User: A valine on an exposed strand of the chemotaxis protein CheW offers its backbone for pairing, and an 82-residue minibinder lays a strand alongside it.

The target, CheW: MPASSKAAKGELHLQFQLGEDRYALPASEVVEVLPLRRLKQIPEAPPWVAGLFEHRGKMTPVIDLSRRVLDRPARPRSSTRMVLVRFDRQLGEQSPVLGLILEQATDTLRLHSEAFKASGLEAGQADYLGPLQRDDQGMIQRIEVAGLLDDEVRALLFQPTDQG

The starting binder: MTREELIERIERFADERRREYEEQGVLVIIFYDDLSPYDQKRGYYFTTTLILDTPDGTIKSLKAWIDKNGNIHEKLVDLDDR

How do they meet?

Reply: Binder Ile30 and Tyr32 form backbone hydrogen bonds with that valine, target Val33, while binder Asp15, Asp33 and Asp53 form salt bridges. All structures and binding effects here are computed, so experiments might show something different.

User: Each round mutates the baseline, the best binder so far. True or false: asparagine in place of Asp15, with leucine in place of Phe31, loosens predicted binding.

Reply: True, it is predicted to bind less tightly, so the baseline stays. Asparagine gives up the salt bridge to target Arg56. Leucine keeps target Val33 but loses Leu14 and Thr106, which the larger ring reaches. Either loss could be responsible.

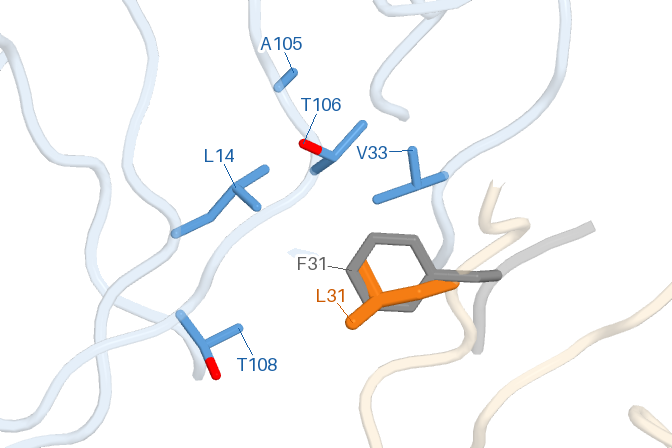
Leucine (new, orange) in place of binder Phe31 (old, gray), with target Leu14, Val33 and Thr106 in blue. Dashes in these pictures mark polar contacts in a single prediction; a bond that most other predictions lack is treated as absent in the text.

User: What is your best estimate for tyrosine in place of Phe31, lysine in place of Tyr32 and glutamine in place of Thr54?

Reply: Binding is roughly preserved, by this estimate, and the baseline stands. Tyrosine loses target Leu14 and Thr106. Lysine keeps the backbone pairing and gains a salt bridge to target Glu32, which may compensate, although it sits near the positive Arg56. Binder position 54 only grazes target Lys6 either way.

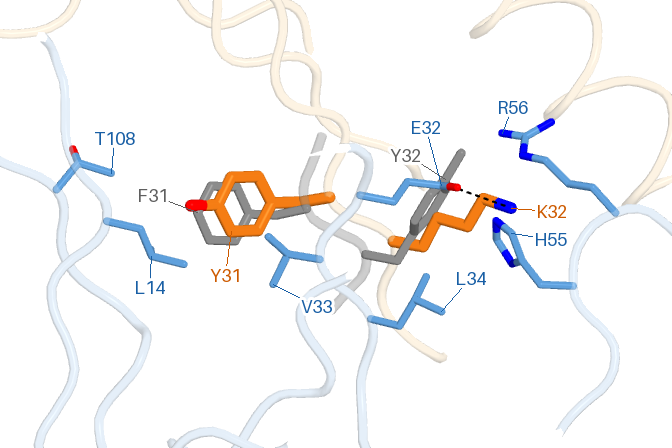
Lysine in place of binder Tyr32 and tyrosine in place of Phe31, with target Glu32, Val33 and Arg56.

User: How do alanine in place of Glu11, lysine in place of Phe31 and glutamine in place of Thr58 change affinity?

Reply: They lower predicted affinity sharply and are dropped. Alanine loses contact with target Arg56, and glutamine stays marginal at target Arg110. Lysine hydrogen-bonds to the backbone of target Thr106 but leaves Leu14; its charge may suit this largely nonpolar patch poorly.

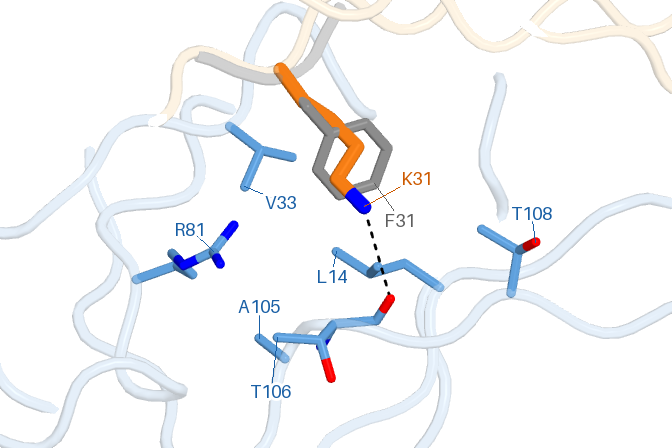
Lysine in place of binder Phe31, with target Leu14, Val33 and Thr106.

User: True or false: with arginine in place of Ile7, the binder holds less tightly.

Reply: False; it is predicted to bind more tightly and becomes the baseline. Isoleucine has no lasting contact, while arginine lies near target Arg37. Like charges ordinarily repel, so the contacts do not explain the gain.

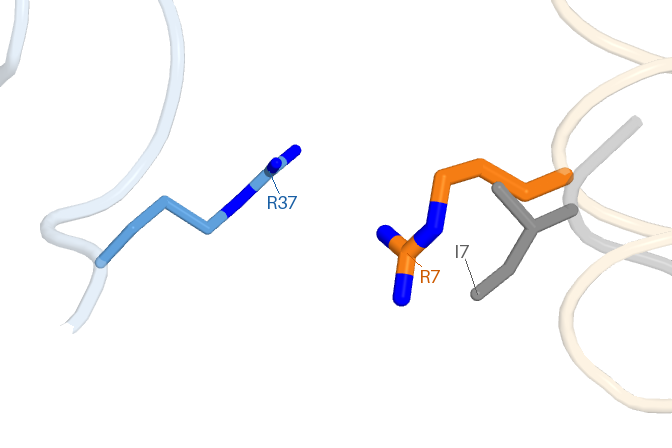
Arginine in place of binder Ile7, with target Arg37.

User: Would aspartate in place of Arg7, isoleucine in place of Phe31 and tyrosine in place of Gly57 strengthen, weaken or preserve binding?

Reply: Weaken it, by this estimate, so none is kept. The baseline's Phe31 rests against target Leu14, Val33, Thr106 and Thr108, whereas isoleucine reaches only Val33. Aspartate removes the favorable arginine and finds no partner. Tyrosine retains glycine's backbone hydrogen bond to target Arg110.

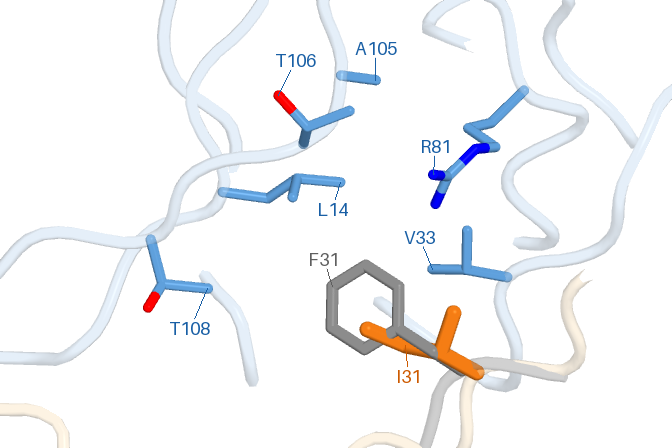
Isoleucine in place of binder Phe31, with target Leu14, Val33, Thr106 and Thr108.

User: What happens to affinity with isoleucine in place of Arg18, valine in place of Leu27 and isoleucine in place of Phe31?

Reply: It is expected to fall steeply, leaving the baseline unchanged. Binder Arg18's hydrogen bond to the backbone of target Val31 disappears. The shorter valine loses target Leu12 and scarcely reaches Ala27, and binder position 31 again holds only target Val33. The losses plausibly add up.

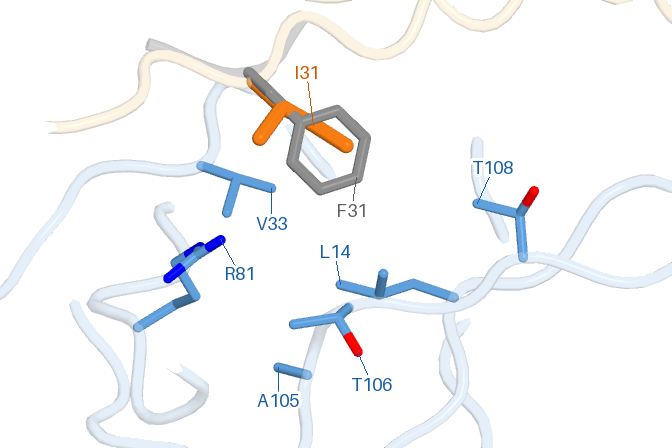
Isoleucine in place of binder Phe31, with target Leu14, Val33 and Thr108.

User: True or false: tryptophan in place of Tyr32 makes binding less tight.

Reply: False; modelled binding is roughly equal, and tyrosine stays. Both rings lie against target Glu32 and Leu34 with the backbone pairing intact. A hydrogen bond to target Glu32 replaces the one to Arg56, apparently an even trade despite small shifts in neighboring contacts.

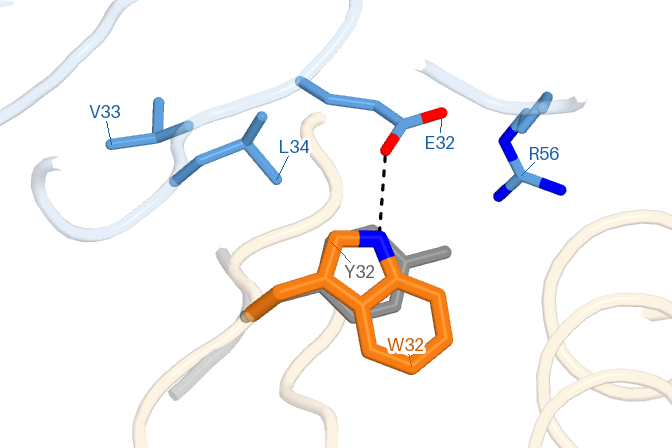
Tryptophan in place of binder Tyr32, with target Glu32, Leu34 and Arg56.

User: Could you estimate the effect of arginine in place of Leu27 and methionine in place of Thr54?

Reply: They strengthen binding, by this estimate, and both enter the baseline. Arginine keeps target Leu12 and Ala27 and adds Ser28, perhaps because its long stem can pack like leucine while reaching farther. Methionine only brushes target Arg110, which gains a backbone hydrogen bond with binder Thr58. Neither mutation can take sole credit.

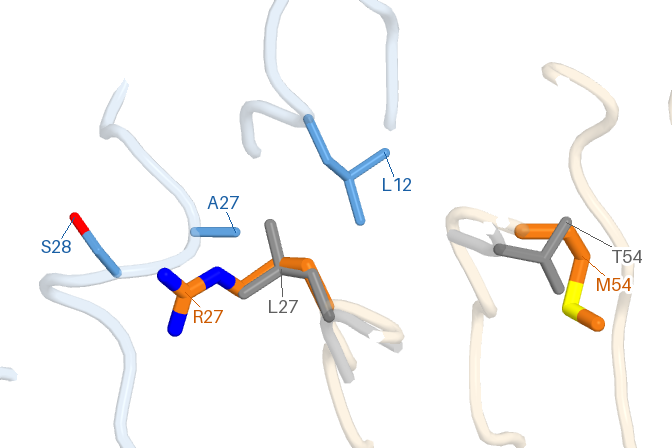
Arginine in place of binder Leu27 and methionine in place of Thr54, with target Leu12, Ala27 and Ser28.

User: How does affinity respond to phenylalanine in place of both Ile30 and Tyr32, plus alanine in place of Asp34?

Reply: Predicted affinity drops greatly, and the mutations are discarded. The binder cannot be placed reliably, so its new contacts are unknown. Losing tyrosine's hydrogen bond to target Arg56, losing aspartate's salt bridge to target Arg37, or crowding the paired strand could each contribute.

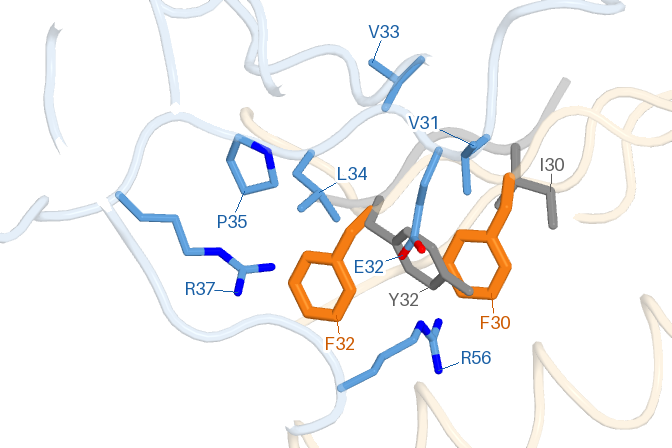
Phenylalanine in place of binder Tyr32 and Ile30, with target Val33, Arg37 and Arg56.

User: True or false: serine in place of Asp15, lysine in place of Asp33 and tryptophan in place of Thr58 loosen binding.

Reply: True, predicted binding is far weaker, so the baseline holds. The salt bridges to target Arg56 and Arg81 vanish, as does binder position 58's backbone hydrogen bond to target Arg110. Lysine finds no partner, possibly because target Arg81 repels it.

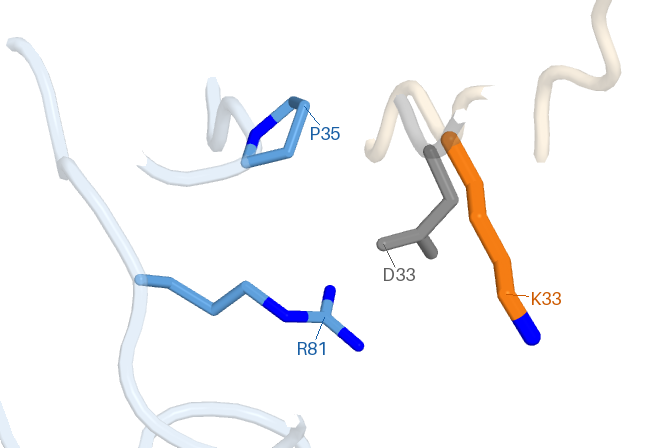
Lysine in place of binder Asp33, with target Pro35 and Arg81.

User: What do you estimate for tyrosine in place of Glu11 and leucine in place of Tyr32?

Reply: Binding weakens, by this estimate, and neither is kept. The new tyrosine trades contact with target Arg56 for a hydrogen bond to Arg37. Leucine retains the backbone pairing and target Leu34 but loses Glu32 and Arg56, suggesting that this spot rewards a polar group too.

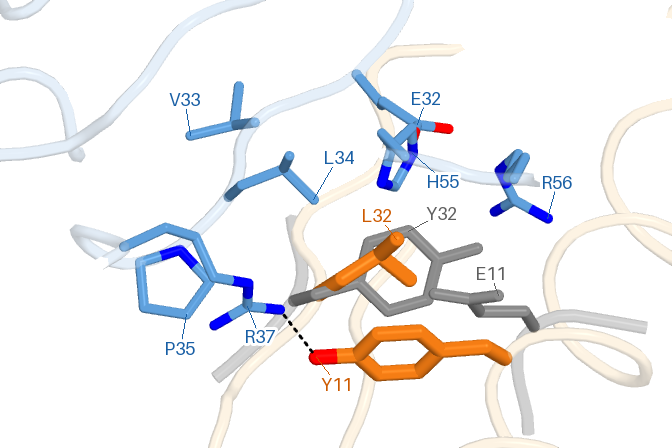
Leucine in place of binder Tyr32 and tyrosine in place of Glu11, with target Glu32, Arg37 and Arg56.

User: How does leucine in place of Ile59 change affinity?

Reply: It probably leaves it unchanged, according to the prediction, so isoleucine remains. Both side chains lean on target Arg110, which seems indifferent to their branching.

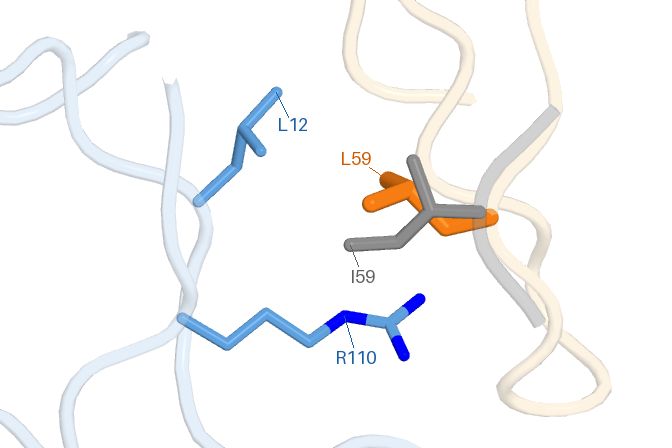
Leucine in place of binder Ile59, with target Leu12 and Arg110.

User: True or false: lysine in place of Arg27, with tyrosine in place of Phe31, gives a looser complex.

Reply: True, it is modelled as much looser and is set aside. Lysine keeps the charge but loses target Leu12, Ala27 and Ser28, while tyrosine holds only target Val33. The same tyrosine is tolerated alongside other mutations in round two, so its effect may depend on its companions.

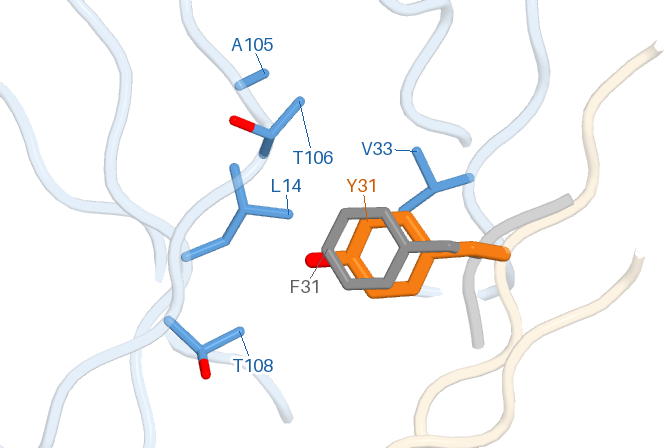
Tyrosine in place of binder Phe31, with target Leu14, Val33 and Thr106.

User: Would you expect tryptophan in place of Ile30 and methionine in place of Phe31 to strengthen, weaken or preserve binding?

Reply: Weaken it greatly, by this estimate, so the baseline persists. Tryptophan loses the backbone pairing with target Val33, and methionine contacts only that valine. Binder Asp15 and Arg18 also lose their bonds to the target, suggesting that the disturbance spreads to the helix.

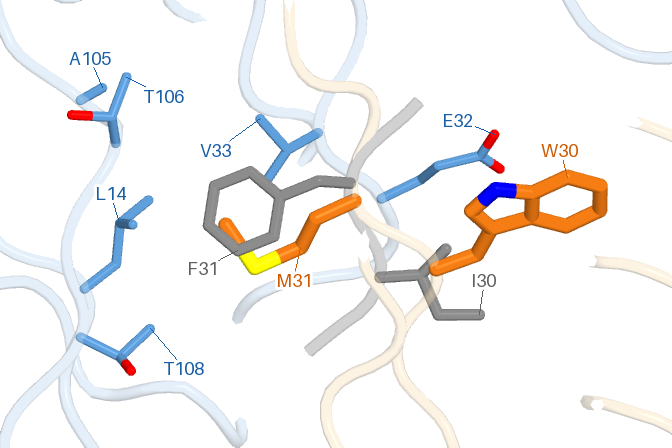
Methionine in place of binder Phe31 and tryptophan in place of Ile30, with target Leu14, Glu32 and Val33.

User: How do leucine in place of Ile29, serine in place of Thr47 and valine in place of Ile59 change affinity?

Reply: They are predicted to raise it, and all are carried forward. Leucine settles against target Val30 instead of Leu12, Leu14 and Ala27. Valine eases away from target Arg110, and binder position 47 stays off the interface. Binder Asp53 gains a salt bridge to target Lys6, while binder Arg27 loses its packing. These mixed changes do not single out a cause.

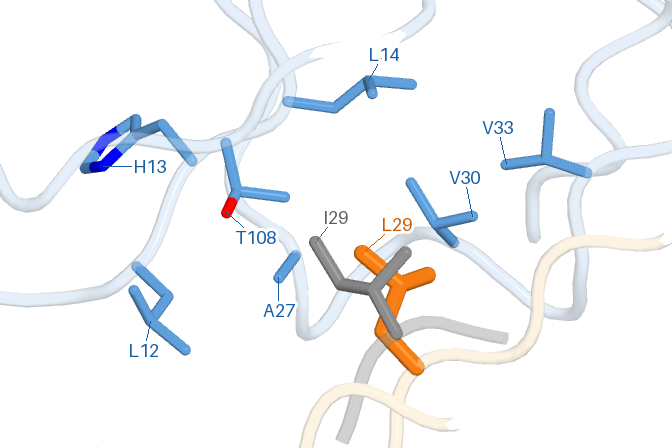
Leucine in place of binder Ile29, with target Leu12, Leu14, Ala27 and Val30.

User: Which design is best overall?

Reply: The one carrying Arg7, Arg27, Leu29, Ser47, Met54 and Val59. Its predicted binding is far better than the start's, and its interface is confidently modelled.

Its sequence: MTREELRERIERFADERRREYEEQGVRVLIFYDDLSPYDQKRGYYFSTTLILDMPDGTVKSLKAWIDKNGNIHEKLVDLDDR

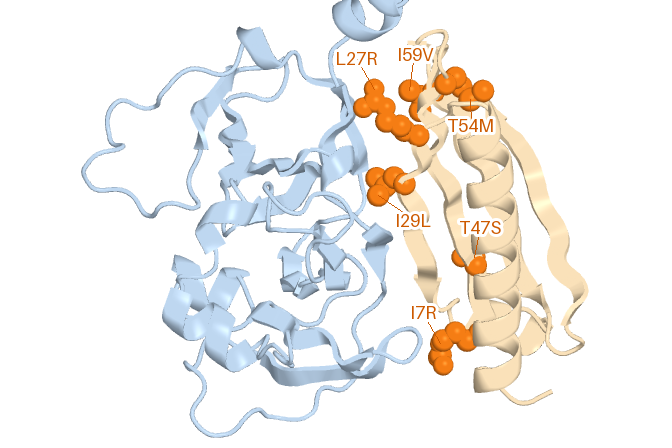
The final complex, with the target pale blue, the binder pale orange and side chains that differ from the start as orange spheres.

User: What does this target want from a binder?

Reply: The predictions favor a strand paired with target Val33 through binder positions 30 and 32. Between them, phenylalanine covers target Leu14, Val33, Thr106 and Thr108 more fully than any replacement tried, though it is never mutated alone. Binder position 32 seems to want both packing and a polar link to target Glu32 or Arg56, as tyrosine, tryptophan and lysine offer.

Around that core, the favored designs keep aspartates at binder positions 15, 33 and 53, facing target Arg56, Arg81, and Lys6 with Arg110, respectively. Arginine is favored at binder position 7, for unclear reasons, while binder Arg27 and Leu29 are supported only in combinations. Binder position 59 accepts branched nonpolar side chains.

The combined mutations suggest avoiding bulky rings at binder position 30, smaller or charged side chains at 31, purely nonpolar ones at 32, and the removal of acids that face the target's arginines.